Side-chain changes in a minibinder against CyaY

A tryptophan on a β-strand was the landmark of this binding site on CyaY, the iron-sulfur cluster assembly protein of Cupriavidus metallidurans. Around it lay a mixture of nonpolar side chains, polar side chains and exposed backbone. The binder was a 79-residue miniprotein. All structures and outcomes described here were computed, and none was measured.

Target sequence: MPPLSESEFLALASKALDQLEAAIEAAADAADADVEINRTGNVMELEFEDGSKIIVNSQAPMQELWVAAKAGGFHFRNDGSKWVDTRGGGELYAALSGYMSQQAGVTLTLK

Starting binder: SEKSEVLTFDKKNIIVNLILMITKTIKDFVAEGVSTINITALFKKDVEVSDDILETLEDFRELGLKSGAKKVTITVVQQ

Folding the sequences together gives this model.
Amino acid sequence: MPPLSESEFLALASKALDQLEAAIEAAADAADADVEINRTGNVMELEFEDGSKIIVNSQAPMQELWVAAKAGGFHFRNDGSKWVDTRGGGELYAALSGYMSQQAGVTLTLK
Amino acid sequence: SEKSEVLTFDKKNIIVNLILMITKTIKDFVAEGVSTINITALFKKDVEVSDDILETLEDFRELGLKSGAKKVTITVVQQ
Repeated sequence: MPPLSESEFLALASKALDQLEAAIEAAADAADADVEINRTGNVMELEFEDGSKIIVNSQAPMQELWVAAKAGGFHFRNDGSKWVDTRGGGELYAALSGYMSQQAGVTLTLK
Repeated sequence: SEKSEVLTFDKKNIIVNLILMITKTIKDFVAEGVSTINITALFKKDVEVSDDILETLEDFRELGLKSGAKKVTITVVQQ
């Protein structure tokens, strides 16, 4: 996939965060889990019942989504159809499901 | 120009706070036209400065350079 302009990347990332927010709400509802979602611009913050957090934000200079969780710091790039961990950790929804499940104490599956 | 900042971290949500605080500092300095960025990451005594933390700090050097800085130095200090 050719490099995107900054404005193209920001639009792509914003759409990804919108879709991710809806998926998180659905997964939390399905699991009856208490996940607070706060979105400010390109930063989405999840807060769990134990006070721990996950951040998903976009980094236009890197053309990446960055995820900060208790499990660590992770970077995802778009391959034209999906977001994939730059260090071999797999697809974003599968990875984030794992991070969220750890911090929620219940299985959450993003779809 | 050159600017320096000291950022202090405790153990609660540490990777989250590294990303939030350091990203903001780098972007603010670049927006001000700063070309040499010096950040001291000061960790409280009870923080275990793990390989995950060190790797996260290295990611910010690349972010700063790709954001337009000419030099980025991140120094780790523990109380």

The binder met the target with a loop and two helices. Its loop lay beside target Gly51 to Lys53, its first helix crossed target Ile55 and Ala68, and its second helix reached from target Arg87 past Trp66 to Pro61. Each variant was made from, and compared with, the best design so far, called the parent.

Once Asn13→Glu was made, the binder was predicted to grip the target more loosely than the parent did. In the binder's loop, Asn13 had hydrogen-bonded to the backbone of target Gly51 and Lys53. Glutamate kept the bond to Lys53 but lost that to Gly51, probably because a carboxylate can accept hydrogen bonds but cannot donate them as an amide does.

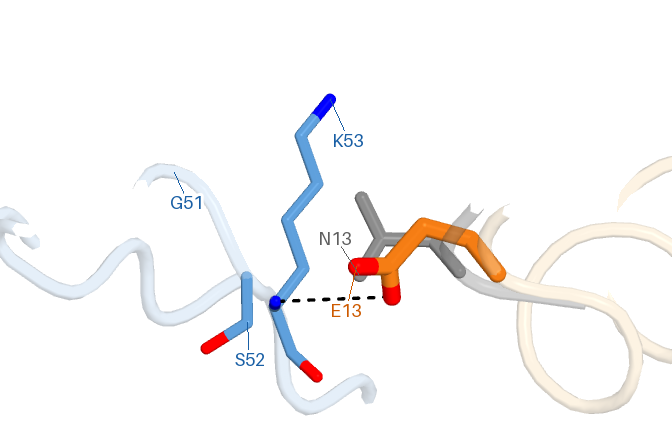
Asn13→Glu, with the old side chain in gray, the new one in orange, and target Gly51, Ser52 and Lys53 in blue. In every panel, a dashed line is a polar contact in that particular model; some don't hold up in repeat predictions, and the text doesn't count them.

With Lys27→Asn + Leu63→Gly, the modelled complex was far less stable. Binder Lys27 had hydrogen-bonded to target Gln59, while binder Leu63 had rested against target Gln59, Pro61 and Trp66. The variant could not be placed reliably on the target. Glycine removes a nonpolar side chain and tends to weaken a helix, which made it a likely culprit, but the mutations were not tested separately.

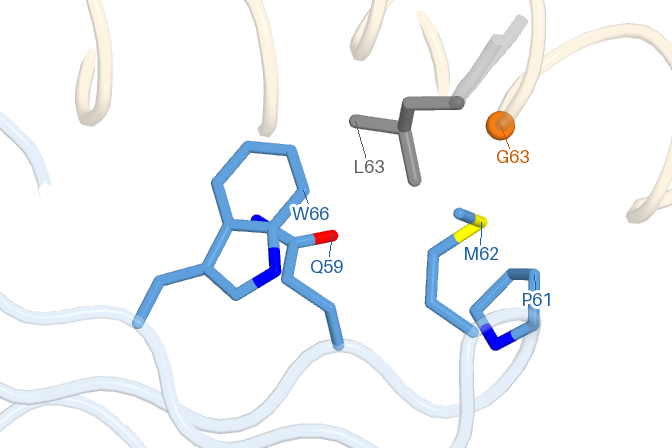
Leu63→Gly beside target Gln59, Pro61, Met62 and Trp66.

The interface after Leu20→Phe + Ser67→Trp was computed to be much less stable. Binder Leu20 had lain against target Ile55, and binder Ser67 had only grazed target Pro61. No trustworthy binding arrangement emerged for this variant. The larger aromatic side chains may have crowded the interface, although either alone could have been responsible.

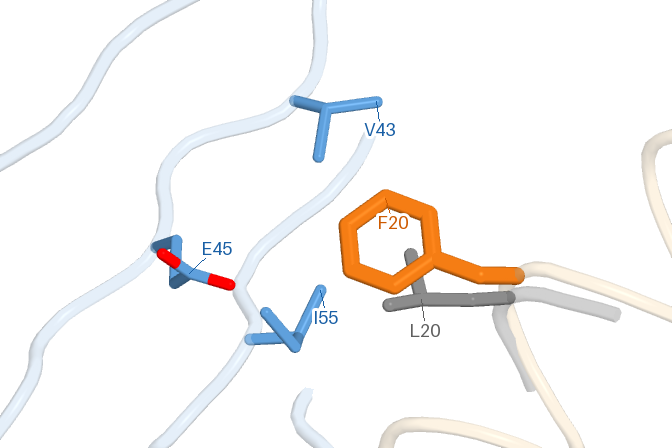
Leu20→Phe near target Val43, Glu45 and Ile55.

The predicted affinity of the Thr56→Glu + Ser67→Ala variant was higher than the parent's, and it became the new parent. In the binder's second helix, Thr56 had made no lasting contact, whereas Glu56 reached target Gly73. Binder Ala67 settled against target Pro61, and binder Leu63 gained contact with target Met62, although binder Thr23 lost its hydrogen bond to target Gln59. Alanine offers a small nonpolar surface suited to a proline ring, and both new residues favor helices more than those they replaced. Either mutation, or both, could have supplied the gain.

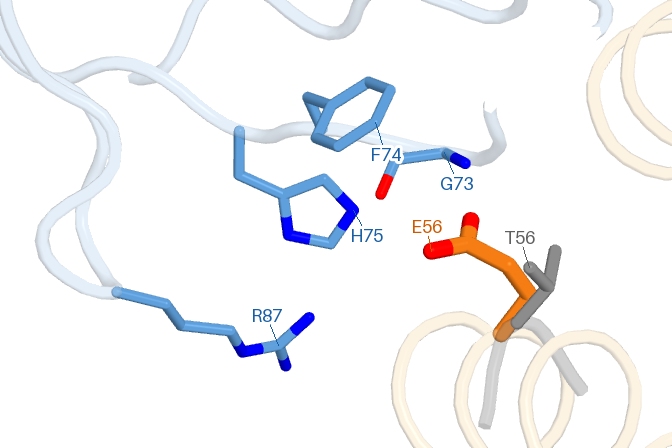
Thr56→Glu with target Gly73, Phe74, His75 and Arg87.

By the model's reckoning, the Asn13→Trp variant was a far weaker binder than the parent. Tryptophan leaned on target Gly51 and Ser52 but made none of asparagine's hydrogen bonds to the backbone. Nearby, binder Val16 lost contact with target Lys53, and binder Ile19 with target Ile55 and Trp66. The bulky ring seemed to have disturbed the first helix as well as the loop.

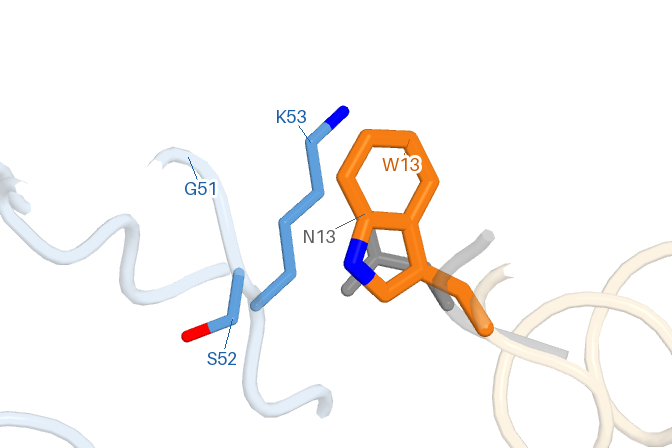
Asn13→Trp next to target Gly51, Ser52 and Lys53.

With Ile19→Lys in place, the binder was expected to hold the target much more loosely. In the parent's first helix, Ile19 had nestled among target Ile55, Trp66 and Ala68. Lysine still touched Trp66 and formed hydrogen bonds to its backbone and to target Asn57, but gave up the other nonpolar contacts. The new bonds probably failed to repay the cost of drawing a charged group out of water into this largely nonpolar patch.

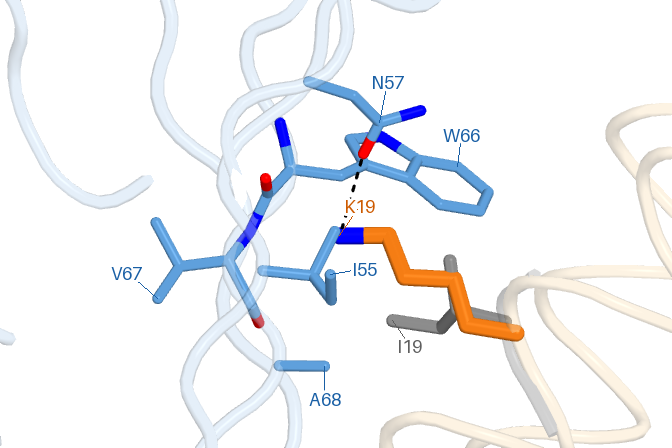
Ile19→Lys among target Ile55, Asn57, Trp66 and Ala68.

When the binder acquired Thr23→Lys, the complex was predicted to be far less stable. Binder Thr23, a helical turn beyond position 19, had only brushed target Gln59 and Trp66. The variant had no dependable bound structure, so its contacts could not explain the loss. Possibly a space that accommodated threonine could not take a long, charged side chain.

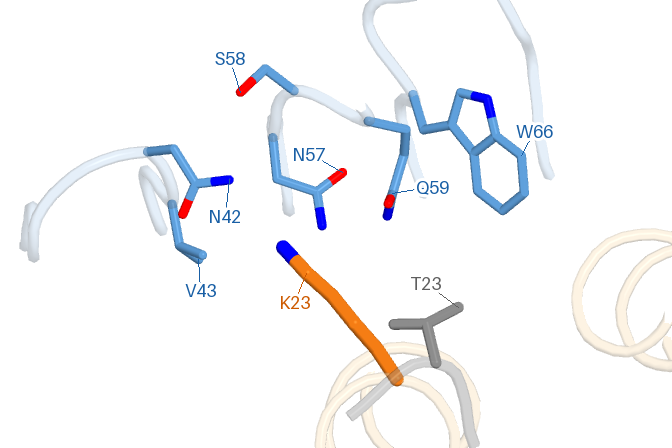
Thr23→Lys near target Val43, Asn57, Gln59 and Trp66.

After Ile19→Asn, the modelled interface was slightly more stable, and the mutation was carried forward. Asparagine retained isoleucine's contact with target Ile55, let go of target Trp66 and Ala68, and added a hydrogen bond to target Asn57. Lysine had also bonded to Asn57, so that bond alone could not account for the result. Asparagine's likely advantage over lysine was that it fitted the patch without bringing a charge.

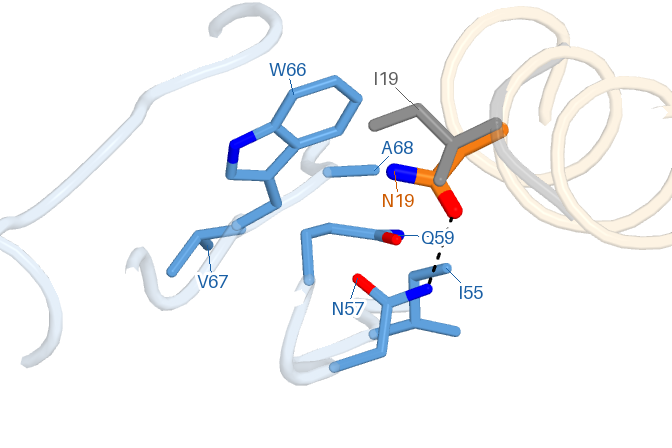
Ile19→Asn with target Ile55, Asn57, Trp66 and Ala68.

The computed affinity of the Asn13→Gln + Asp59→Arg variant was about the same as the parent's, so neither mutation was kept. Glutamine, also an amide, preserved the hydrogen bonds to the backbone of target Gly51 and Lys53. Binder Asp59 had formed a hydrogen bond to target His75 and a salt bridge with target Arg87. Arginine instead lay along target Trp66 and His75 and paired with target Glu64, so the new interactions may have roughly replaced the old.

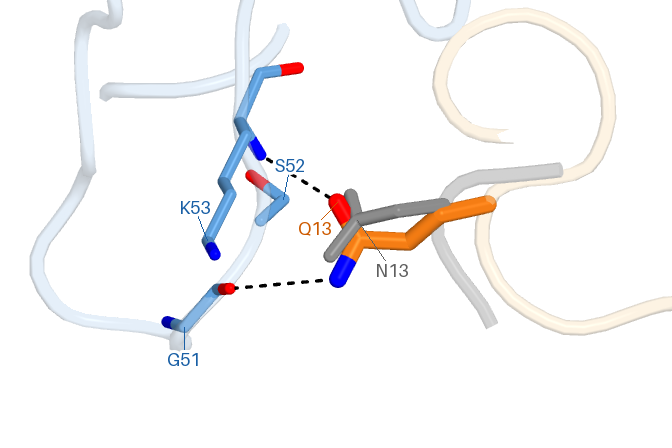
Asn13→Gln beside target Gly51, Ser52 and Lys53.

The model rated the Asn13→Glu + Glu55→Tyr variant about as good a binder as the parent, which stayed in place. Binder Glu13 again lacked the hydrogen bond to target Gly51, and binder Tyr55 made only glancing contact with target Arg87, where glutamate had formed a salt bridge. Elsewhere, binder Glu56 gained a hydrogen bond to target His75, and binder Asn19 reached target Ala68. These gains may have offset the losses, but the contacts did not settle why Glu13 was tolerated this time.

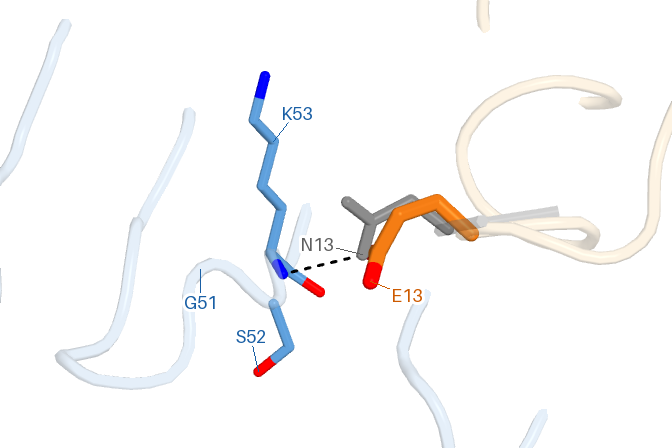
Asn13→Glu alongside target Gly51, Ser52 and Lys53.

Once Asn13→Asp + Ala67→Trp was introduced, the predicted grip was looser than the parent's. Aspartate has nearly the shape of asparagine, yet like glutamate it kept the bond to the backbone of target Lys53 and lost that to Gly51, which bonded to binder Lys12 instead. Binder Trp67 spread over target Gln59 as well as Pro61, while binder Lys66 lost touch with that proline. The missing amide or the added bulk could have caused the decline.

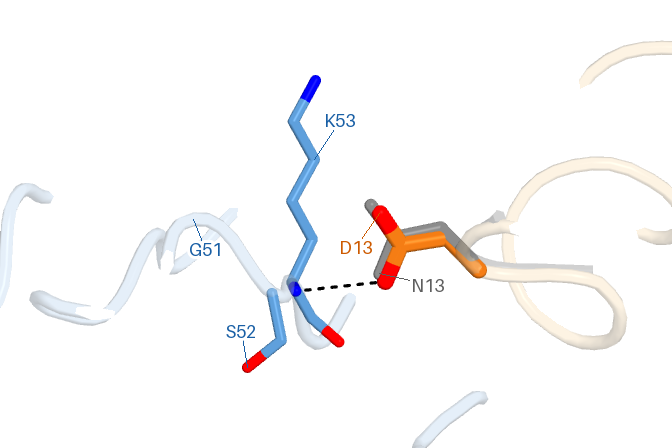
Asn13→Asp with target Gly51, Ser52 and Lys53.

With Glu62→Lys, the complex was computed to be about as stable as before, and the parent was retained. Binder Glu62 had only skimmed target Met62, and lysine found no regular partner. Although binder Asp59 lost its hydrogen bond to target His75, reversing the charge at this peripheral position appeared to matter little.

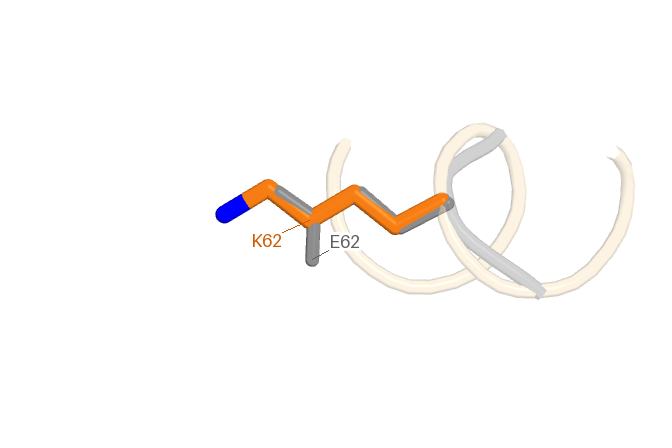
Glu62→Lys, with no target residue close enough to be drawn.

The interface after Asn19→Gln was predicted to be about as stable as the parent's, so asparagine stayed. Glutamine gave up the hydrogen bond to target Asn57 but touched target Ile55, Trp66 and Ala68, as isoleucine had. This position evidently accepted several uncharged side chains, with broader contact perhaps standing in for the hydrogen bond.

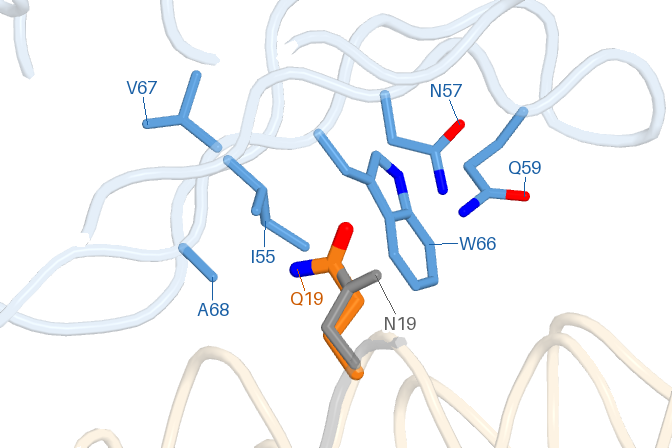
Asn19→Gln among target Ile55, Asn57, Trp66 and Ala68.

For Lys27→Arg + Glu58→Asp, the expected affinity was essentially unchanged, and the pair was not adopted. Binder Arg27 lay against target Pro61 in place of lysine's hydrogen bond to target Gln59. Binder position 58 had no persistent contact with either acid. The bond from Lys27 thus looked dispensable, which indirectly strengthened the suspicion that Leu63→Gly had caused the earlier large loss.

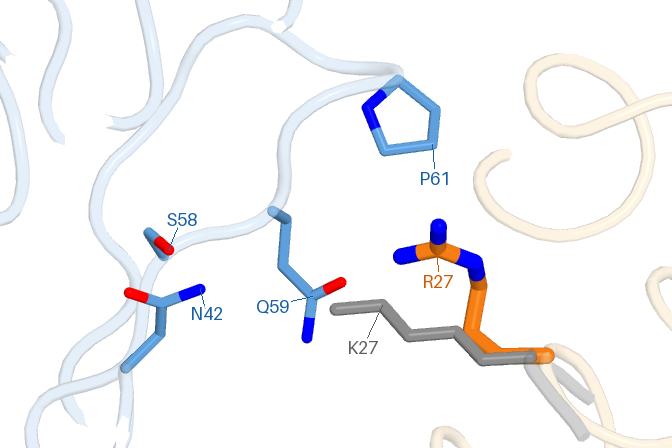
Lys27→Arg near target Asn42, Ser58, Gln59 and Pro61.

By the model's estimate, the Ile15→Phe + Glu55→Arg variant was a slightly stronger binder, and it became the parent. Binder Ile15 had touched target Ala68 and Gly72, while phenylalanine touched only Gly72, where the lack of a side chain can let a ring approach the backbone. Binder Arg55 lay against target Arg87, replacing a salt bridge with neighboring positive charges. Binder Asp59 also lost its salt bridge to that arginine, while binder Glu56 gained a hydrogen bond to target His75. Arginines can stack despite their charge, but the contacts did not clearly explain the small gain or assign it to either mutation.

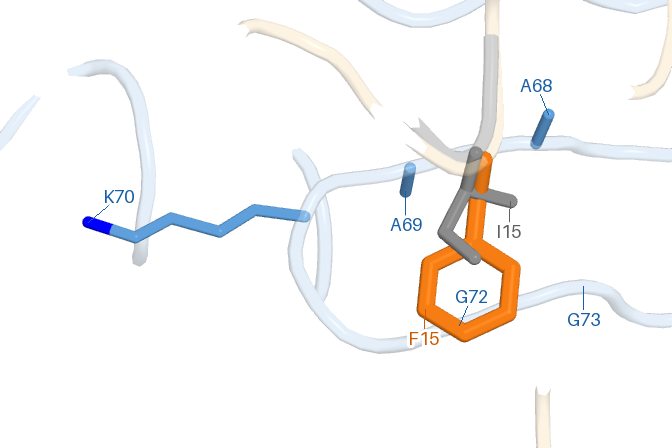
Ile15→Phe beside target Ala68, Lys70, Gly72 and Gly73.

After Asn13→Trp + Glu56→Asn, the binder was predicted to hold the target more loosely than the parent did. Tryptophan again forfeited the hydrogen bonds to the backbone of target Gly51 and Lys53, and the binder's first helix lost contacts with target Lys53, Ile54 and Ile55 while gaining others. Binder Asn56 still touched target Gly73 but no longer bonded to target His75. Tryptophan's earlier effect on its own made it the likelier cause, though Asn56 may have played a part.

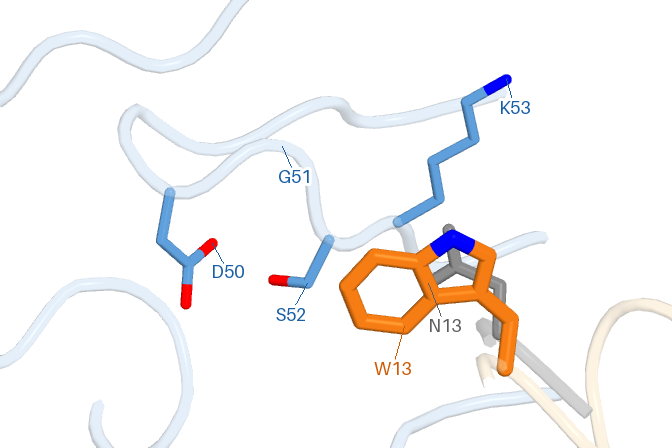
Asn13→Trp near target Gly51, Ser52 and Lys53.

The best design overall therefore carried Ile15→Phe + Ile19→Asn + Glu55→Arg + Thr56→Glu + Ser67→Ala. It was predicted to bind far better than the starting design, and its interface was modelled with confidence.

Final binder: SEKSEVLTFDKKNIFVNLNLMITKTIKDFVAEGVSTINITALFKKDVEVSDDILRELEDFRELGLKAGAKKVTITVVQQ

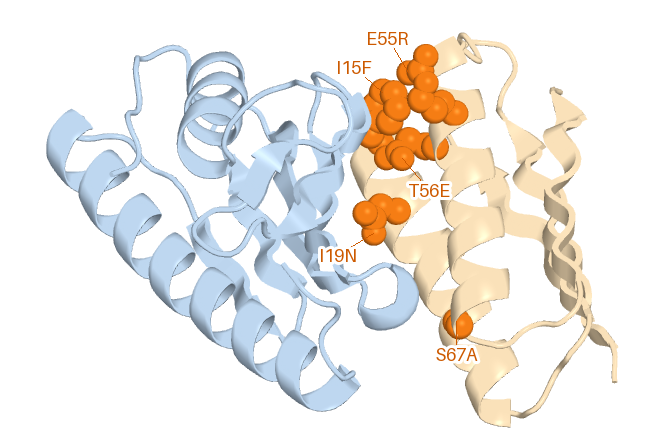
The final complex, with the target in pale blue, the binder in pale orange, and the side chains that differ from the start as orange spheres.

Taken together, the predictions favored an amide at binder position 13, able to hydrogen-bond to the backbone of target Gly51 and Lys53. In the binder's first helix, they favored an uncharged residue at position 19, with asparagine slightly ahead of isoleucine and glutamine about level with asparagine. The best design also kept binder Val16 and Leu20 over target Ile55 and set binder Phe15 against target Gly72.

In the second helix, the favored arrangement placed nonpolar binder Phe60, Leu63 and a small Ala67 across the surface formed by target Trp66, Pro61 and Met62. Binder Glu56 and Asp59 supplied hydrogen bonds to target His75. A salt bridge to target Arg87 appeared optional, and the charge at binder position 62 made little difference.

The predictions argued most clearly against tryptophan at binder position 13 and lysine at positions 19 or 23, and less consistently against an acid at 13. Glycine at 63 and large aromatics at 20 or 67 also looked best avoided, although each was seen only alongside another mutation.